# Substitutions in a minibinder designed against CEPU-1

The target is protein CEPU-1 from Trichonephila, possibly a single domain of it.

Target sequence: MYCKKMEHALKRQQNFQVPFFAETASNLTVAEGRTATLPCVVENLGNYRLAWIHKDRHNLLTLHDQVITRNPRISIHHNNYRSWWLEIKDVKLEDSGHYMCQINTAPMISQTRHLEVVGNV

Starting minibinder sequence: DSKKNKKIIELLQFLAKKAGHLSKDEEIREQIRNIVKFIKKDPSDAKAVFQFLPNVFPDEFKKIAKEFLKN

Backbone model:
């Protein structure tokens, strides 16, 4: 029960091309009228897809590199499919809430950040 | 797989039609239109879209989706 079983176990572990988040999620506070930038850094994305969702409003913002929402203040960017960031320009108080970066693995993995928009004085 | 992708696209088109009857919220209609466009670029993405749907639609649209899939 030595080399072949051990070799197969090691190949399985070494063949983990599954996506994972490289950073923990932190919450953000942004002044009304400024730009909010929400990062999501993923290793091994491969052929999986990444979505941004405003959970509180059940609003699908982006699918992969495509903006899905009608909101013209929203854009999506990435560097080589690893560092992703959602931009919300000219933030408004109603933009506050929980934003989820989700990847369609089985089971799905997600990272949620809270955005708090504070009033401009 | 191709058949499942076509069924998912048909479901989204059915939801868009029903959303027009049940909600005058233009955001939901535009989202569905953009999702359909996304799948048309690469039909293999229909599965990915279906996995994200529970976070997108209210319970009412989930009920309509179940009605569609019974057929």
């Amino acid at each position: 029960m030595y080399c072949k079983k051990m070799e197969h176990a090691l190949k399985r572990q070494q063949n983990f091309q599954v996506p994972f988040f490289a950073e923990t999620a932190s919450n953000l506070t942004v002044a009304e009228g400024r730009t909010a930038t929400l990062p999501c850094v993923v290793e091994n994305l491969g052929n999986y897809r990444l979505a941004w969702i405003h959970k509180d409003r059940h609003n699908l913002l982006t699918l992969h590199d495509q903006v899905i929402t009608r909101n013209p203040r929203i854009s999506i960017h990435h560097n080589n499919y690893r560092s992703w960031w959602l931009e919300i320009k000219d933030v408004k108080l109603e933009d506050s809430g929980h934003y989820m970066c989700q990847i369609n693995t089985a089971p799905m993995i997600s990272q949620t950040r809270h955005l708090e928009v504070v009033g401009n004085v | 797989d191709s058949k499942k992708n076509k069924k998912i696209i048909e479901l989204l088109q059915f939801l868009a039609k029903k959303a027009g009857h049940l909600s005058k919220d233009e955001e939901i209609r535009e989202q569905i239109r953009n999702i359909v466009k996304f799948i048309k670029k690469d039909p293999s993405d229909a599965k990915a879209v279906f996995q994200f749907l529970p976070n997108v639609f209210p319970d009412e649209f989930k009920k309509i989706a179940k009605e569609f899939l019974k057929n």

All structures and binding outcomes here are computer predictions, not measurements.

## Helices 2 and 3 around the target's L63

What does A48V/V49M do in the binder's helix 3? It leaves predicted binding about level with the reference, the best design so far, which here is the starting sequence. V48 adds the target's L63 to alanine's contact with target R49, and M49 lies against target L60 and L63, where valine only grazed L63. However, the binder's D45 loses its salt bridge to target R49 and its F38 slips off L63, so gains and losses may cancel.

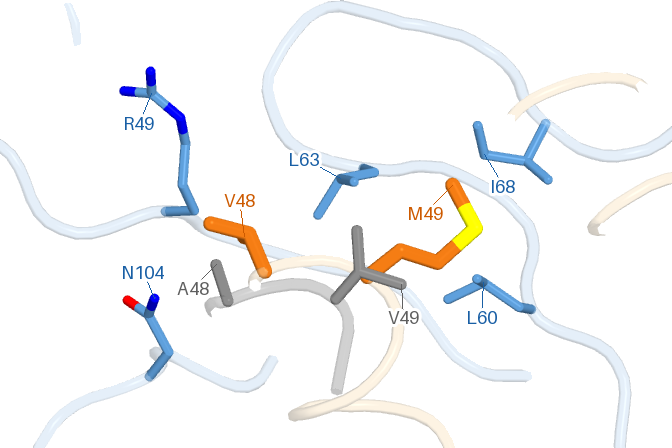
A48V/V49M near target R49, L60 and L63, with old side chains in gray, new ones in orange and target residues in blue. The close-ups each come from a single predicted structure, whose polar contacts are dashed; the discussion ignores those that don't recur across predictions.

How does N34Y/F38Y fare in helix 2? The prediction hardly moves. Y34 trades asparagine's hydrogen bond to the backbone of target I68 for packing against target I68 and R70. Y38 keeps phenylalanine's contacts with target L63 and Q66 and adds I68. This patch seems to accommodate larger aromatic side chains without rewarding them.

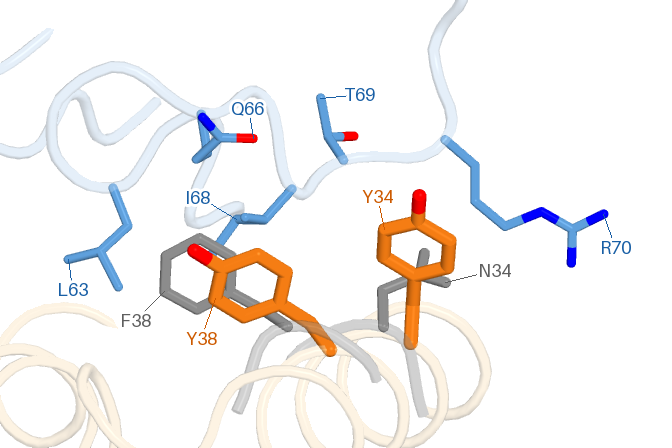
N34Y/F38Y near target L63, Q66, I68 and R70, with the old binder laid onto the new pose.

What about N34R/F38Y? This step also ties with the reference in the prediction. R34 preserves the hydrogen bond to the target's I68 backbone and rests against target R70, while Y38 again reaches I68. Binder position 34 appears to accept quite different side chains.

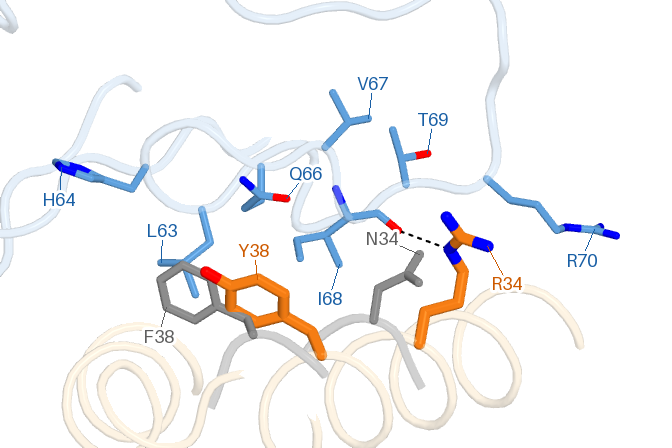
N34R/F38Y beside target L63, Q66, I68 and R70.

## Helix 3 near the target's N104, and positions along helix 2

What follows from A48Q/Q51M? The pair is expected to hurt. Q48 stays against target R49 and gains a hydrogen bond to target N104 that involves backbone. M51 still touches N104, but loses glutamine's hydrogen bond to it and the contact with target M108. Methionine may suit this polar spot less well, or glutamine may be awkward in place of the small alanine; the step cannot separate the two.

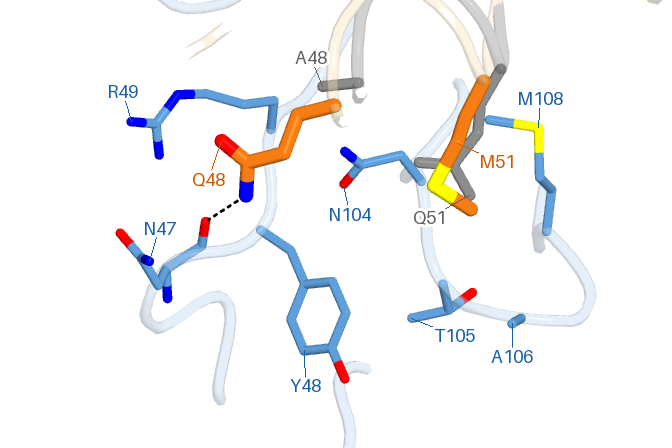
A48Q/Q51M with target R49, N104 and M108.

How does E27N/F52L compare? It is a poorer predicted binder. In helix 3, the binder's F52 nestles among target R49, A51, L63, Q102, I103, N104 and M108, whereas L52 retains only A51, Q102 and N104. In helix 2, E27 merely brushed target N59, and N27 has no steady partner. The likelier cause is that leucine cannot cover the surface spanned by the flat aromatic ring.

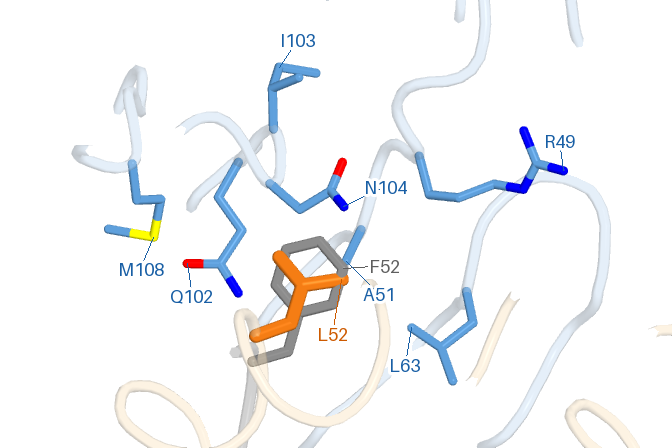
F52L among target R49, A51, L63, Q102 and M108.

What happens with I35D/D42W? The design comes out far behind in the prediction, and no reliable bound arrangement emerges. In the reference, the binder's I35 in helix 2 sits against target L60, while its D42, in a loop, has no steady target contact. A charge beside a leucine is plausibly costly, since burial strips it of water, but the bulky tryptophan could also disturb the binder.

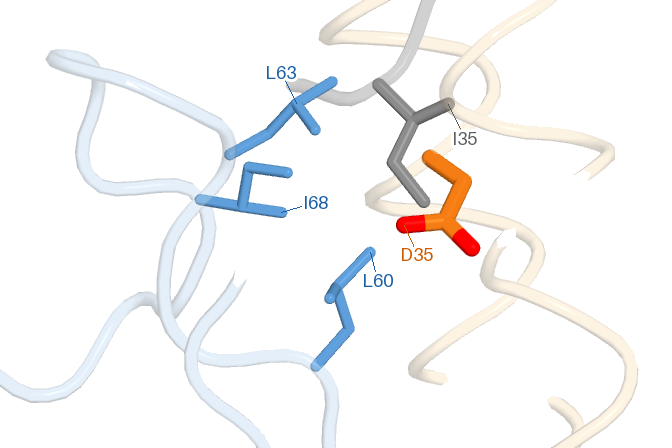
I35D with target L60, L63 and I68.

Where does E27D/F52T land? It finishes behind the reference in the prediction. D27 loses glutamate's faint contact with target N59, and T52 only skims target A51, I53, L60, L63 and Q102. Threonine is small, polar and less inclined to form helices, so it probably leaves much of the ring's site unfilled.

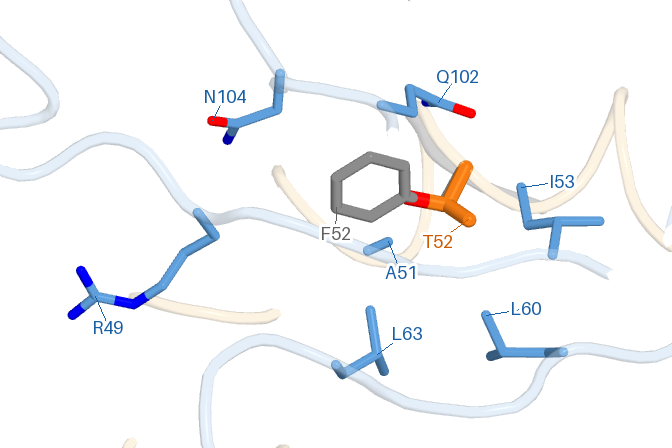
F52T among target A51, I53, L60, L63 and Q102.

What is the effect of Q51R/F52L? It is expected to hurt binding. R51 exchanges glutamine's contacts with target N104 and M108 for hydrogen bonds to the backbone of target N104 and T105, plus packing on A106. L52 holds only target A51 and Q102. The new polar contacts apparently do not make up for the missing ring.

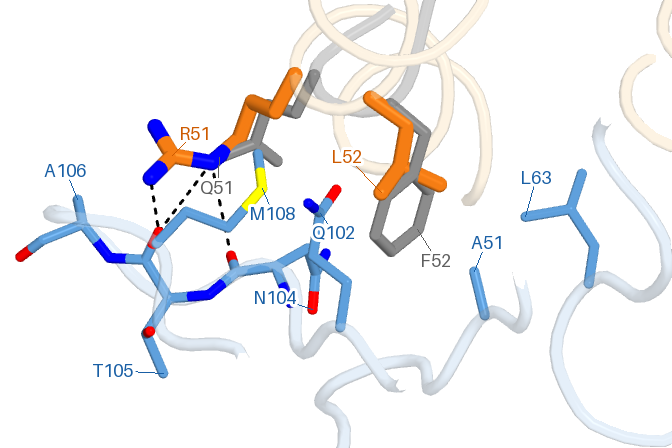
Q51R/F52L near target A51, Q102, N104, T105 and A106.

## Helix 2 along the target's R57 to R70, with substitutions in helices 1 and 3

How does E26D/K41I turn out? It gives a poorer predicted binder. Neither of these helix 2 positions makes a steady target contact before or after, so the contacts do not explain the result. Aspartate and isoleucine generally favor helices less than the residues they replace, which might matter.

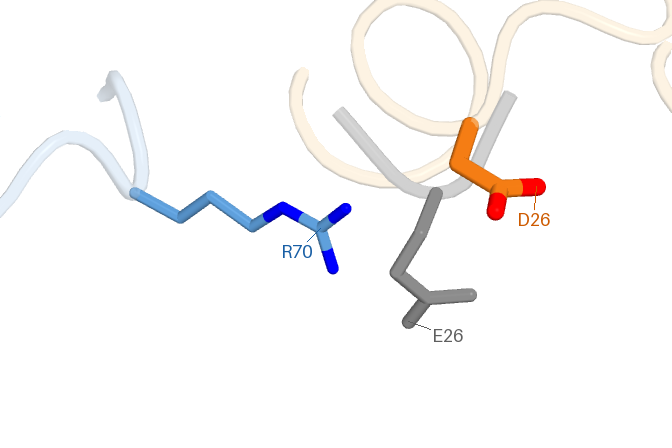
E26D with target R70.

What does E30Y/Q51N change? Predicted binding stays about the same. Y30 keeps glutamate's packing against target R70 and extends to target T69. The shorter N51 loses the hydrogen bond to target N104 and only grazes M108. That bond therefore looks dispensable, unless gains along helix 2 mask its loss.

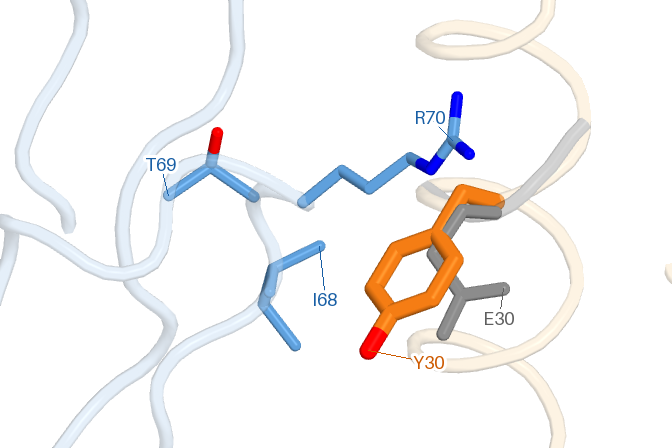
E30Y beside target I68, T69 and R70.

And E27N/D45N? This pair is expected neither to help nor to hurt. N27 forms a hydrogen bond to target R70, where E27 only brushed target N59. In helix 3, N45 replaces the salt bridge to target R49 with a hydrogen bond, so a negative charge seems unnecessary there. Seeing E27N tolerated here also points toward F52L as the trouble in their earlier pairing.

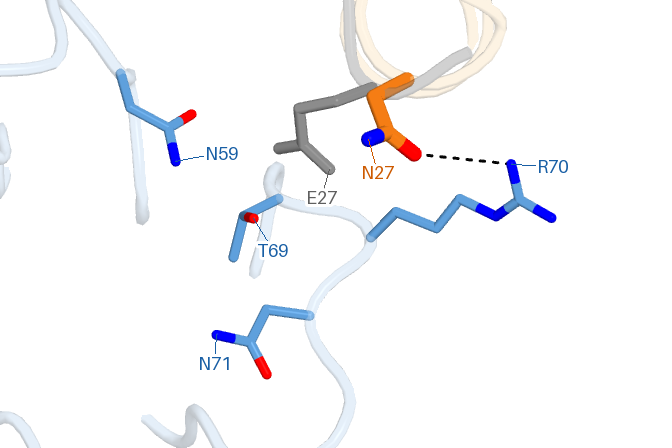
E27N near target N59, T69 and R70.

What comes of K4D/Q31N? It comes out far ahead in the prediction and becomes the reference, so both substitutions carry forward. N31 keeps glutamine's hydrogen bonds to target N59 and the L60 backbone, and now packs against L60 as well as N59. The binder's E27 also settles against target N59, and its N55 against target Q102. The shorter amide may let helix 2 sit closer. Position 4, in helix 1, has no steady target contact with either residue, but its charge reversal could contribute, so the credit belongs to the pair.

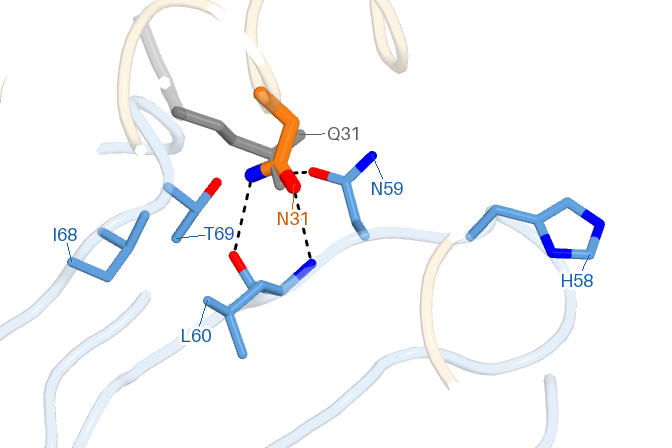
Q31N with target H58, N59 and L60.

How does E27D/V56M do on this new reference? It is a far poorer predicted binder. Here E27 forms a salt bridge with target R57 and packs on N59, while D27 scarcely reaches either. V56, in helix 3, fits against target I53, N59 and L60, with a backbone hydrogen bond to H58, but M56 keeps only L60. A long, flexible methionine may fit badly where compact valine sits, although the lost salt bridge could matter too.

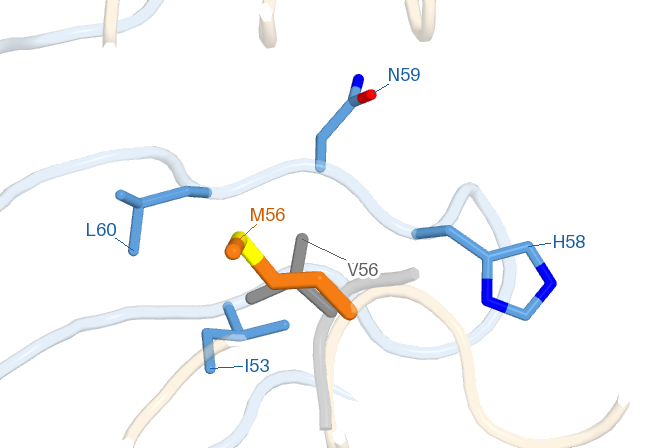
V56M among target I53, H58, N59 and L60.

What about E27D/K37E? This step is expected to help, and it becomes the reference, with both substitutions added to K4D/Q31N. D27 keeps the salt bridge to target R57, though not the packing on N59. The binder's K37 placed a positive charge near target R70, and E37, which has no steady contact, plausibly relieves that repulsion. Meanwhile, the binder's N31 moves its backbone hydrogen bonding from target L60 to R57 and H58, and its E30 loses a salt bridge to R70. Neither substitution is tested alone, but aspartate can evidently be accommodated at position 27.

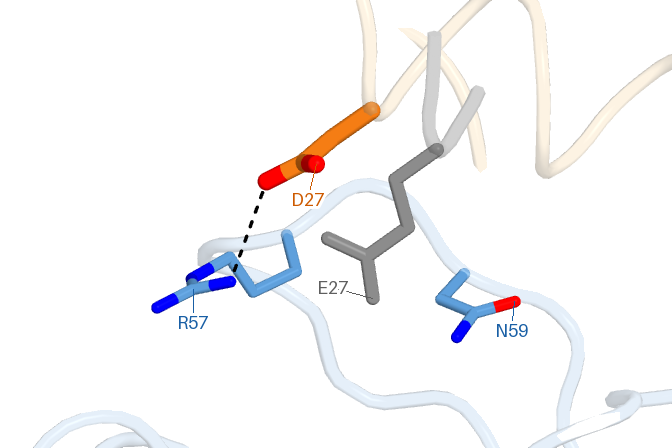
E27D with target R57 and N59.

## Helices 3 and 2 across the target's H58, Q102 and N104

What does A48V/Q51N do? It draws level with the reference in the prediction. V48 adds target R49 to alanine's contact with target L63, while N51 gives up the hydrogen bond to target N104 and just brushes M108. As earlier, both substitutions seem tolerated without a clear benefit.

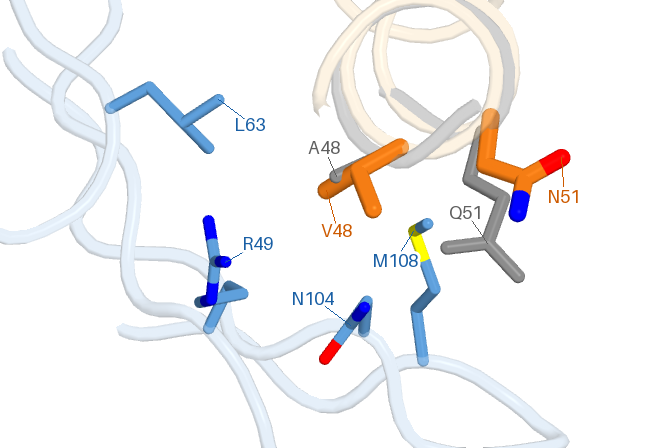
A48V/Q51N near target R49, L63, N104 and M108.

How does N55S/V56M fare? It comes out behind in the prediction. S55 retains a hydrogen bond to target Q102, but loses asparagine's packing there and its backbone hydrogen bond to target K55. M56 keeps the backbone bond to target H58 and the contact with L60, yet gives up valine's packing on I53, H58 and N59. Both steps containing V56M lose ground, suggesting that valine's shape matters, though serine may share the blame here.

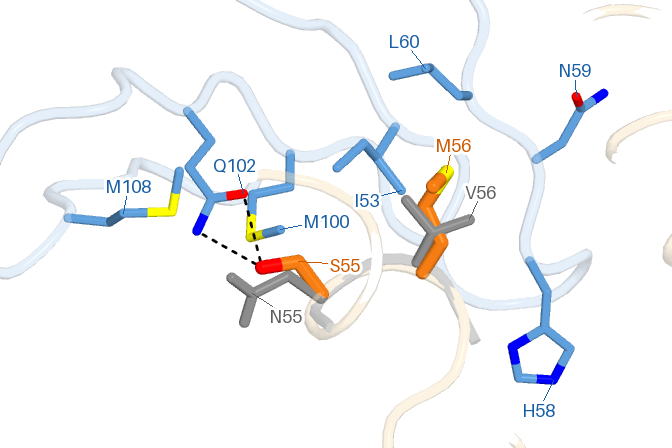
N55S/V56M with target I53, H58, N59, L60 and Q102.

What results from I28T/N31D in helix 2? The design is a far poorer predicted binder. T28 loses isoleucine's packing on target H58. D31 loses the hydrogen bonds to the backbone of target R57 and H58 and only skims N59, I68 and T69, while the binder's D27 parts from R57. Unlike asparagine, a charged aspartate side chain cannot donate a hydrogen bond to a backbone carbonyl. That may combine with the lost hydrophobic contact to loosen this region.

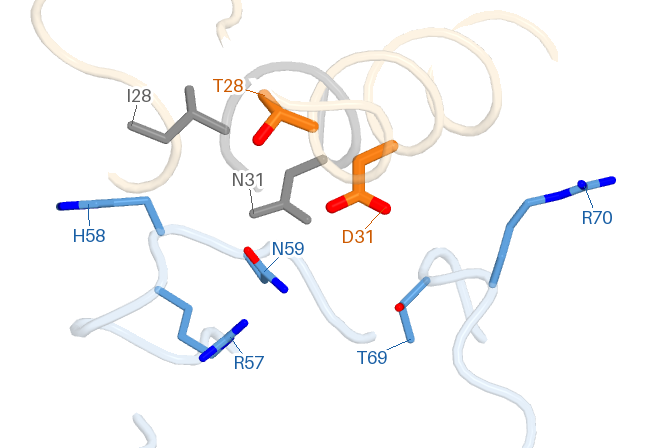
I28T/N31D near target R57, H58, N59 and T69.

What is the outcome of N34T/F52L? It is expected to hurt. T34 rests on target R70 as asparagine did, but L52 again shrinks the ring's broad footprint to target A51 and Q102. The binder's E30 and E37 gain salt bridges to R70, while its N31 shifts back from the backbone of target R57 and H58 to that of L60. Every step that replaces F52 falls behind, whatever accompanies it, which makes the missing ring the likeliest cause.

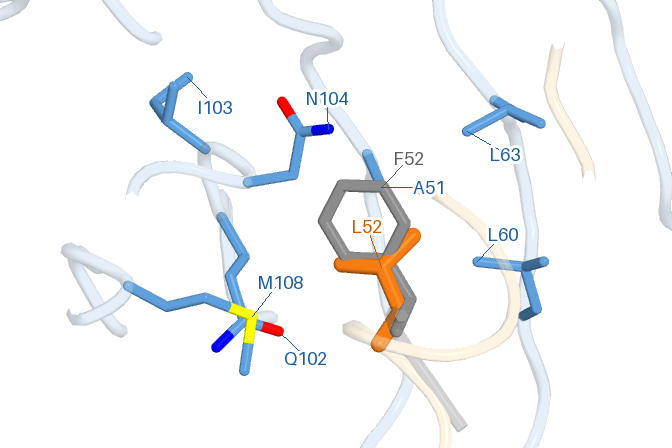
F52L among target A51, L63, Q102, N104 and M108.

## What the target wants from a binder

The best design carries K4D/E27D/Q31N/K37E. It is a far better predicted binder than the starting sequence, and its interface is modelled with confidence.

Best design: DSKDNKKIIELLQFLAKKAGHLSKDEDIRENIRNIVEFIKKDPSDAKAVFQFLPNVFPDEFKKIAKEFLKN

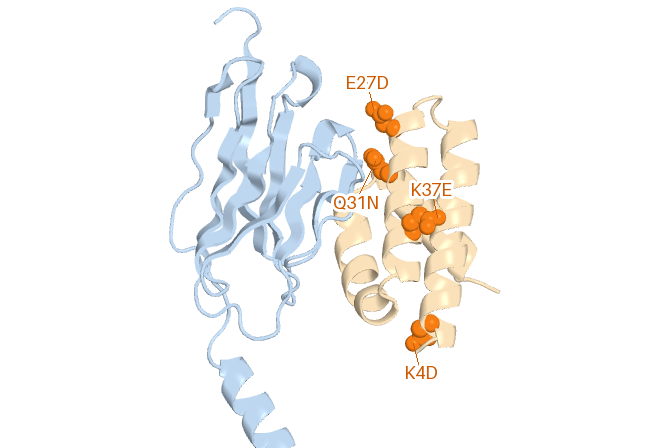
The whole final complex, with the target in pale blue, the binder in pale orange and side chains that differ from the start as orange spheres.

The predictions favor a hydrophobic center built from binder helices 2 and 3. It has an aromatic F52 spanning the target's A51, L63 and Q102 to N104, a compact V56 against target I53 and H58 to L60, and I35 on target L60. Phenylalanine or tyrosine at binder position 38 covers target L63, Q66 and I68.

Around that center, they favor a short, neutral amide at binder position 31 to bond with the target's backbone near R57 to L60. The best design also has I28 against target H58, an acidic residue at 27 facing target R57, N55 bonding to target Q102, and no positive charge at 37 near target R70. Binder positions 30, 34, 45, 48 and 51 accept some variety, but added contacts there bring no clear predicted gain.

All substitutions were made in pairs, so each individual preference is an inference. On that basis, the predictions argue against smaller side chains at binder position 52, methionine at 56, aspartate at 31 or 35, and threonine at 28.